# An antibody Fv against a BolA family regulator

Target, a BolA family transcriptional regulator from Alphaproteobacteria: MSVSQTITDKLAVRFEPSLLEVIDESGRHAHHKPHPGSAGWREGGETHFRIRIATRHFDGLSRLAQHRLVMETLDDEIRAGVHALAIEVVKP

Starting antibody Fv: VH: QVQLVQSGAEVKKPGASVKVSCKASGYIFTFYFLNWVRQAPGQGLEWMGEIFAGEGLTYYDEKFQGRVTMTRDTSISTAYMELSRLRSDDTAVYYCARARNFKERGYVYWGQGTTVTVSS VL: DIQMTQSPSFLSASVGDRVTITCRASQSVENYLAWYQQKPEKAPKRLIYKASSLSSGVPSRFSGSGSGTEFTLTISSLQPEDFATYYCQQLLSEPFTFGQGTKLEIK

The predicted pose of the binder on its target:
Amino acid sequence: MSVSQTITDKLAVRFEPSLLEVIDESGRHAHHKPHPGSAGWREGGETHFRIRIATRHFDGLSRLAQHRLVMETLDDEIRAGVHALAIEVVKP
Amino acid sequence: QVQLVQSGAEVKKPGASVKVSCKASGYIFTFYFLNWVRQAPGQGLEWMGEIFAGEGLTYYDEKFQGRVTMTRDTSISTAYMELSRLRSDDTAVYYCARARNFKERGYVYWGQGTTVTVSS
Amino acid sequence: DIQMTQSPSFLSASVGDRVTITCRASQSVENYLAWYQQKPEKAPKRLIYKASSLSSGVPSRFSGSGSGTEFTLTISSLQPEDFATYYCQQLLSEPFTFGQGTKLEIK
Repeated sequence: MSVSQTITDKLAVRFEPSLLEVIDESGRHAHHKPHPGSAGWREGGETHFRIRIATRHFDGLSRLAQHRLVMETLDDEIRAGVHALAIEVVKP
Repeated sequence: QVQLVQSGAEVKKPGASVKVSCKASGYIFTFYFLNWVRQAPGQGLEWMGEIFAGEGLTYYDEKFQGRVTMTRDTSISTAYMELSRLRSDDTAVYYCARARNFKERGYVYWGQGTTVTVSS
Repeated sequence: DIQMTQSPSFLSASVGDRVTITCRASQSVENYLAWYQQKPEKAPKRLIYKASSLSSGVPSRFSGSGSGTEFTLTISSLQPEDFATYYCQQLLSEPFTFGQGTKLEIK
């Protein structure tokens, strides 16, 4: 299962979003090539993502709290080699 | 090996500003929150605020709102805390701190502390 | 804001004693509670996270319990290196407030 699909599945289950887009932007950041063995290394890419999400589970939360929940949900992917996450919260 | 290395001690007069730096290494700087905590002499720990290094989003404790600014420079993996209109009761050791990961809240990694003395 | 109150503020005890420190929150923080140990002129060291989970490298004589609004840190048999100041911190919602501290001194 791809990193993109894993991220999509986890966010879908956790947040039951009305909108969810997980965009692999690794090609746009080819100049950001971590070395093998460093944090963030992934053979074959899938290190840079943009996430657009709309969910009622963010109701009443500050922008910072919303980001914290997303990062908490994806903690395993971050530790496994996701290099950058851009999170765009869209109104449900 | 995660390290947080802070700038050196500062002596300031009332009304001035101070900017403390916290240089991070050993991890992907943009993925984590950094927190600023201070401790006045003989007093307890006081949470000041946090910054998400990836997007620069901040939250400040209300008691510092209007006087504190937290920023970062991702090109050098460094966070900054600036406190303005200093008063004598701002004399403290200032720490930057980070959790181990997002599931284990609470701070495992601490800078060495920066002593700021505010005196006339 | 969530207020955190520790008791006692000061405690005198002997090596080998069982020590209990209490932390109360003004509203539920679920299990988002950490305990720290701090020695003079040093940064705090995290002992416990999520109310009851022991941090890596922390001796098993330390334990945490509680949830919601009332939490305890227990040292089952006090050692000489345990004389320090202890803090709780809630981490449910910003501001992530600390308790006022408990200074544990040798009797």

The site is a mostly helical stretch of the target from S62 to R79, plus the loop and strand from V82 to I87. It offers hydrophobic side chains (L64, M71, I78), the basic R68 and an acidic cluster (E72, D75, D76).

Binder residues are marked HC for heavy chain or LC for light chain, and unmarked residues belong to the target. Numbering is sequential along each chain. All structures and binding effects here are predicted by computation, and none is measured. Each design is made from the current lead, initially the starting Fv, and compared with it.

## The hydrophobic surface and R68

Q: What happens with F to N at HC position 31 and E to I at LC position 94?

A: The pair is predicted to be harmless but no help, so the lead stays. HC F31 lies against M71, I78 and V82 to A84. The smaller HC N31 keeps I78 and hydrogen bonds to the backbone of V82 and H83. LC I94 gives up a salt bridge with R68 and only grazes the target. The new hydrogen bonds may offset these losses.

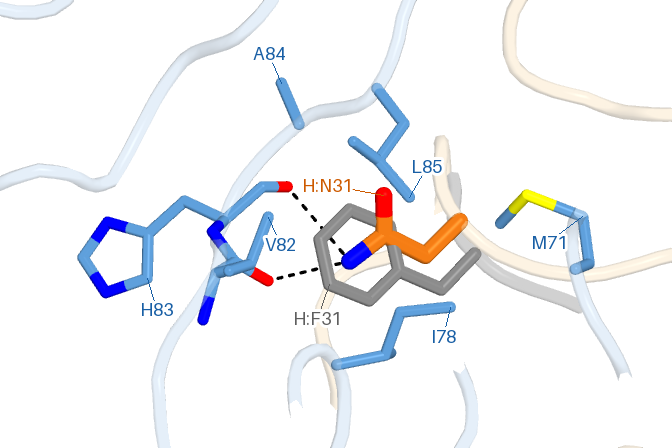
F to N at HC position 31, with the old side chain gray, the new one orange, and target residues including I78, V82 and H83 blue. These views use one predicted model apiece and draw its polar contacts as dashes; the text follows the consensus of the predictions, so the two can differ.

Q: How does a design fare with F to W at HC position 33 and T to V at HC position 58?

A: It is predicted to bind far worse and is dropped. HC F33 rests against L64 and R68, while HC T58 only brushes L64. The design cannot be placed reliably, so crowding by the larger tryptophan is only a guess.

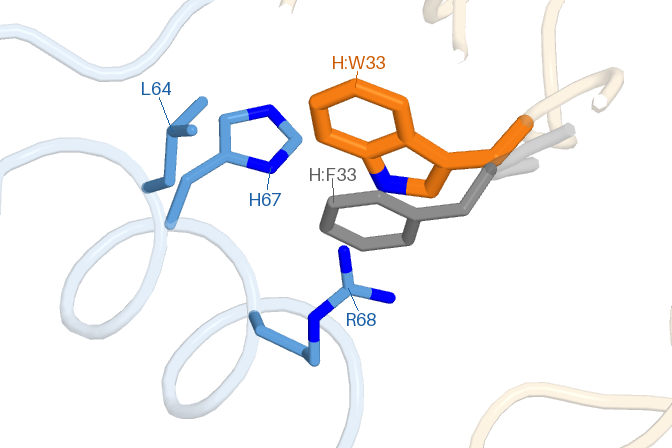
F to W at HC position 33, beside target L64, H67 and R68.

Q: What about F to Y at HC position 31 with E to Y at HC position 50?

A: Predicted binding is much weaker, and neither is kept. HC E50 touches L64 and forms a salt bridge with R68, which neutral tyrosine cannot reproduce. HC Y31 adds a hydroxyl to a ring that lay by M71 and I78. Either could matter, but the modelled complex is too uncertain to tell.

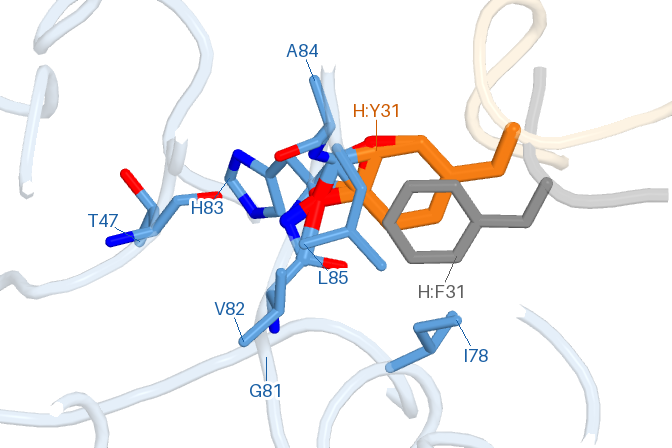
F to Y at HC position 31, near target I78, V82, H83 and A84.

Q: What follows from F to V at HC position 102 and E to R at LC position 94?

A: The pair is predicted to be very harmful, leaving the lead unchanged. HC F102 spans M71, E72, D75 and I78, and LC E94 pairs with R68. No dependable arrangement emerges, though valine plausibly covers less surface and arginine may repel R68.

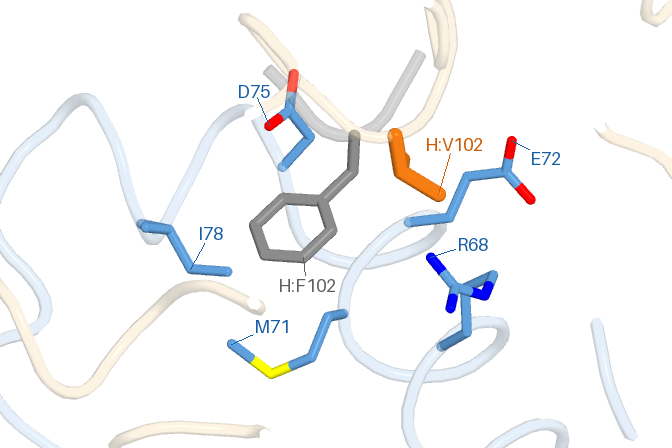
F to V at HC position 102, laid onto the earlier design's pose, with target M71, E72, D75 and I78.

## The strand and the charged helix face

Q: What do F to L at HC position 31 and G to N at HC position 54 do?

A: Predicted binding is much stronger, and this design becomes the current lead. HC G54 has no steady contact, whereas HC N54 hydrogen bonds to the backbone of L85. An amide suits exposed strand backbone because it can both donate and accept hydrogen bonds. HC L31 retains only H83, while HC E55 loses its hydrogen bond to H67 and HC L57 leaves L64. The new bond may outweigh those losses, although neither replacement is tested alone.

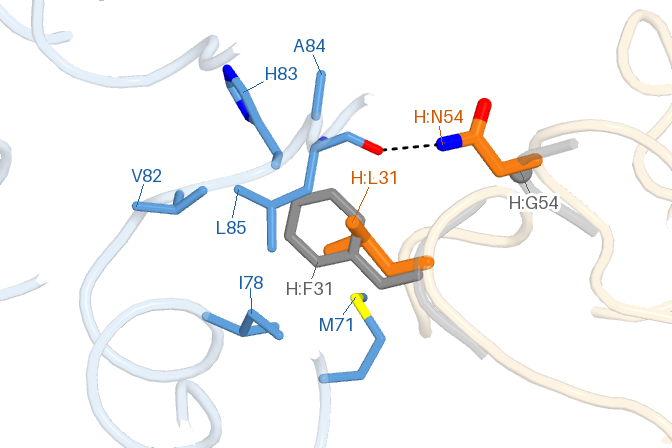
F to L at HC position 31 and G to N at HC position 54, with target M71, H83 and L85.

Q: How about F to R at HC position 33 and K to R at HC position 103?

A: This design is predicted to bind far worse and is set aside. HC K103 lies along D75 and pairs with D76, and arginine preserves its charge. HC R33, however, would put a positive charge beside L64 and R68. That seems the likelier problem, though there is no trustworthy structure to confirm it.

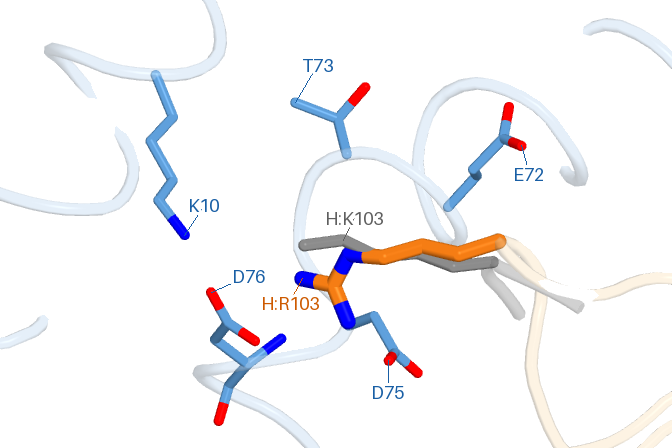
K to R at HC position 103, laid onto the earlier design's pose, with target K10, D75 and D76.

Q: What is the effect of N to I at HC position 54 with R to W at HC position 105?

A: Predicted binding is far weaker, so the lead stands. HC I54 loses the bond to the L85 backbone. HC W105 leans on R68 and removes a like charge from its vicinity, but sacrifices the salt bridge with E72. The lost polar interactions appear to be worth more than the new packing.

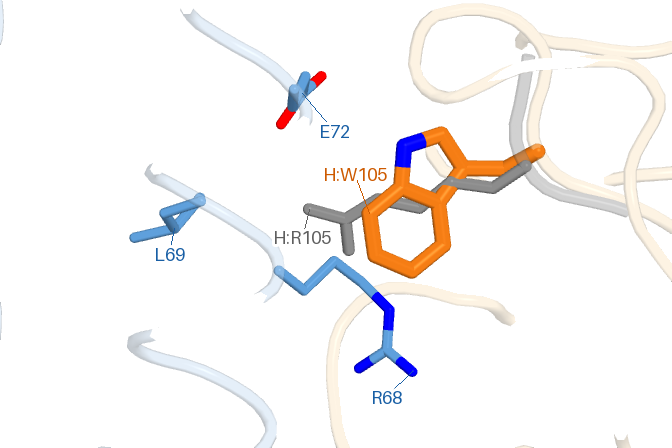
R to W at HC position 105, beside target R68, L69 and E72.

Q: What comes of Y to I at HC position 32 and E to D at LC position 94?

A: The pair is predicted to be helpful and is carried forward. The shorter LC D94 exchanges the R68 salt bridge for a hydrogen bond to S62. HC I32 lacks the tyrosine's faint contact with I78, but its neighbours HC L31 and HC F33 now reach M71, while HC F102 leaves E72. Closer packing around M71 may contribute to the gain.

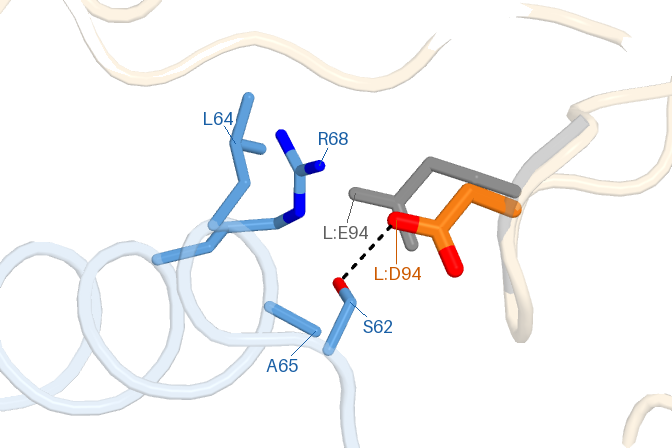
E to D at LC position 94, with target S62, L64, A65 and R68.

## Around D75 and R68

Q: What happens with F to H at HC position 102 and V to Y at HC position 108?

A: Predicted binding is about the same, and the lead is retained. Like phenylalanine, HC H102 contacts M71, D75 and I78 and bonds to D75 through its backbone. It adds a further hydrogen bond to D75, without evident benefit. HC position 108 has no steady target contact with either residue.

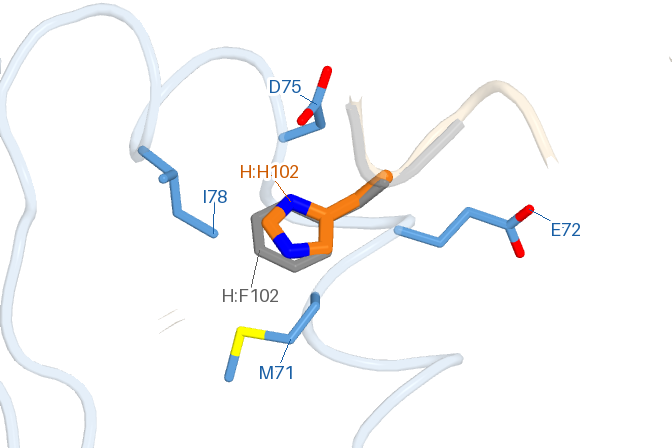
F to H at HC position 102, among target M71, E72, D75 and I78.

Q: And F to N at HC position 102 with K to R at HC position 103?

A: These replacements are predicted to be harmless, but they do not displace the lead. HC N102 loses I78 yet keeps M71 and the backbone bond to D75, suggesting that a ring is optional. HC R103 still pairs with D76, though close to the positive K10 and R79. Its tolerance here points to HC R33 as the earlier problem.

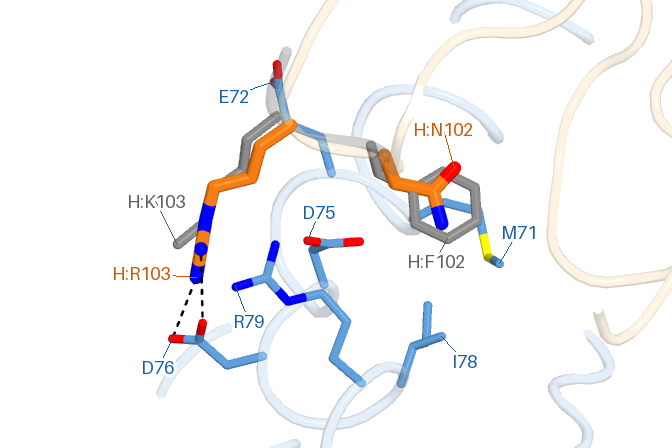
F to N at HC position 102 and K to R at HC position 103, with target M71, D75, D76 and R79.

Q: How does F to D at HC position 33 fare alongside D to L at LC position 94?

A: The design is predicted to bind much worse and is discarded. Its placement is unreliable, so any explanation is tentative. Aspartate could complement R68, but probably cannot cover L64 and M71 as HC F33 does. The LC L94 side chain also cannot hydrogen bond to S62.

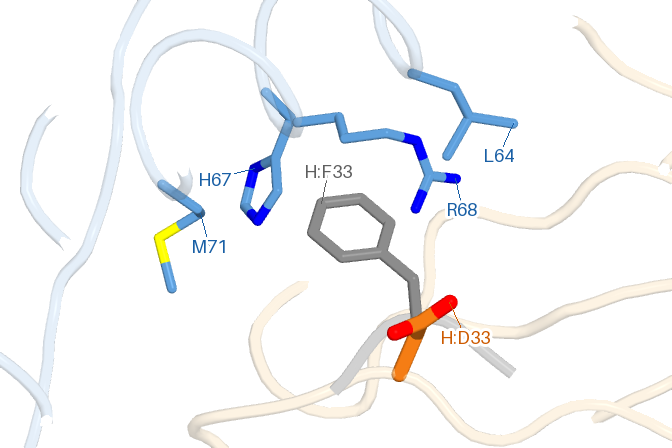
F to D at HC position 33, near target L64, H67, R68 and M71.

Q: What do D to I at LC position 94 and F to Y at LC position 96 bring?

A: Together they are predicted to be harmful, and the lead stays. LC I94 loses the S62 hydrogen bond and merely skims L64, while LC Y96 trades ring packing against R68 for a hydrogen bond to it. HC E50 and HC Y59 also lose packing, although other HC residues gain some. A looser hold around S62 may be the cost.

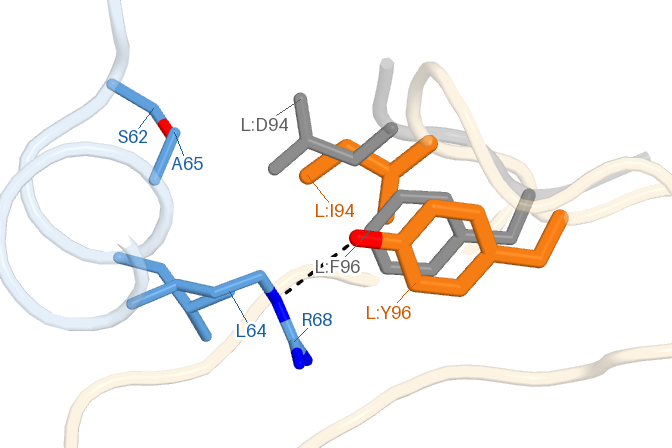
D to I at LC position 94 and F to Y at LC position 96, with target S62, L64 and R68.

## The HC loops along the helix

Q: What results from L to V at HC position 57 and K to N at HC position 103?

A: Predicted binding is much weaker, so neither is adopted. HC L57 reaches R63 and H67, while the shorter valine makes no steady contact. HC N103 hydrogen bonds to D75 but has no charge to pair with D76. Reach and charge may both count.

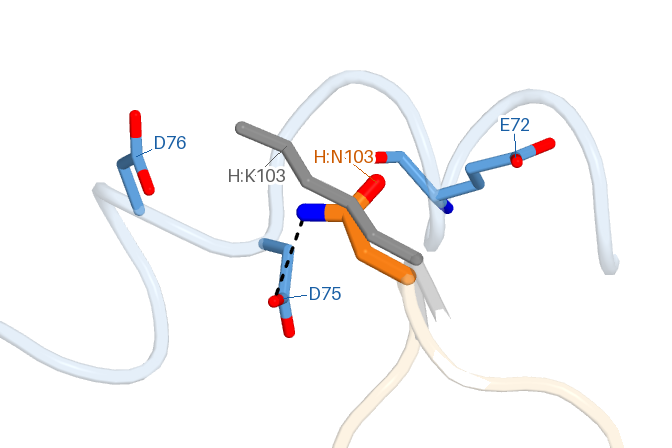
K to N at HC position 103, beside target E72, D75 and D76.

Q: What about F to M at HC position 52 with L to Q at HC position 57?

A: This design is predicted to bind worse and is left behind. The HC F52 ring sits against H67 and M71, whereas methionine only grazes M71. Polar HC Q57 loses R63 and H67. The binder shifts and HC N54 loses its bond to L85, suggesting that these hydrophobic residues help position CDR-H2.

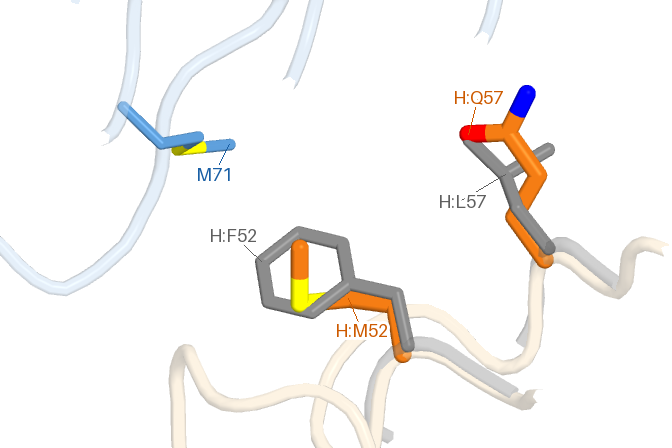
F to M at HC position 52 and L to Q at HC position 57, with target M71 and the old binder laid onto the new pose.

Q: What follows from I to H at HC position 32 and F to H at HC position 102?

A: The design is predicted to bind better and becomes the current lead. HC H32, like isoleucine, has no steady target contact. HC H102 loses I78 but keeps M71 and D75, including the backbone bond. Nearby, HC L31 gains A84 and HC F33 gains H67. Since HC H102 earlier appears in a neutral pair, HC H32 may help indirectly, but the contacts do not settle this.

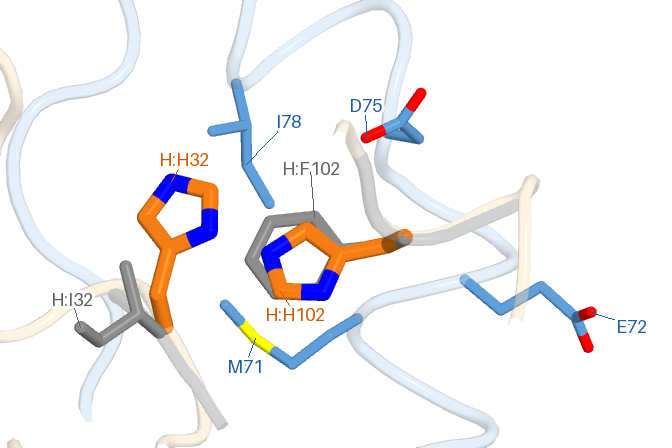
F to H at HC position 102 and I to H at HC position 32, with target M71, D75 and I78.

Q: What happens with H to L at HC position 102 and D to E at LC position 94?

A: Predicted binding is essentially unchanged, and the lead remains. HC L102 adds I78 while keeping M71 and the backbone bond to D75. LC E94 hydrogen bonds to S62 just as aspartate does. Preserving these bonds probably explains the tie.

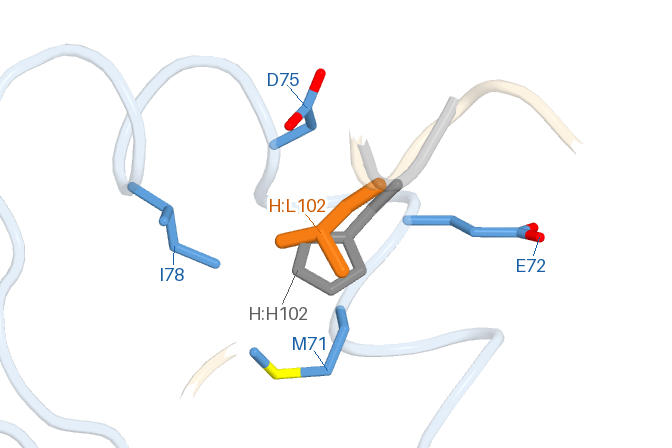
H to L at HC position 102, among target M71, E72, D75 and I78.

## The whole interface

The best design overall carries HC L31, HC H32, HC N54, HC H102 and LC D94. It is predicted to bind far better than the starting Fv, with a confidently modelled interface.

Its sequence: VH: QVQLVQSGAEVKKPGASVKVSCKASGYIFTLHFLNWVRQAPGQGLEWMGEIFANEGLTYYDEKFQGRVTMTRDTSISTAYMELSRLRSDDTAVYYCARARNHKERGYVYWGQGTTVTVSS VL: DIQMTQSPSFLSASVGDRVTITCRASQSVENYLAWYQQKPEKAPKRLIYKASSLSSGVPSRFSGSGSGTEFTLTISSLQPEDFATYYCQQLLSDPFTFGQGTKLEIK

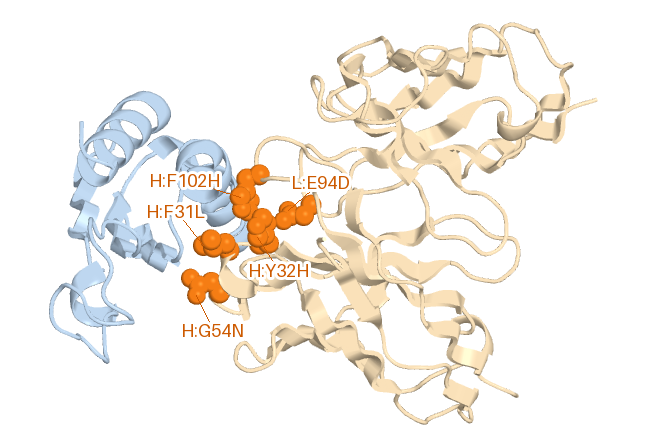
The final complex, with the target pale blue, the binder pale orange and side chains that differ from the start as orange spheres.

Because replacements come in pairs, preferences at single positions are inferences. The predictions favor a hydrophobic centre: HC F33 and HC F52 over H67 and M71, HC L57 against R63 and H67, and HC L31 between M71 and H83.

Around that centre they favor complementary charges, with HC E50 facing R68, HC R105 facing E72, and lysine or arginine at HC position 103 facing D76. LC F96 also rests against R68. At the edges, they favor the HC N54 amide for the L85 backbone and an acid at LC position 94 for S62. HC position 102 accepts F, H, N or L, each keeping the backbone bond to D75, while HC H32 may act indirectly.

The predictions argue against added bulk or charge at HC position 33, loss of the salt bridges at HC positions 50, 103 and 105, and side chains at HC positions 52, 54 and 57 that give up their hold on the helix or strand.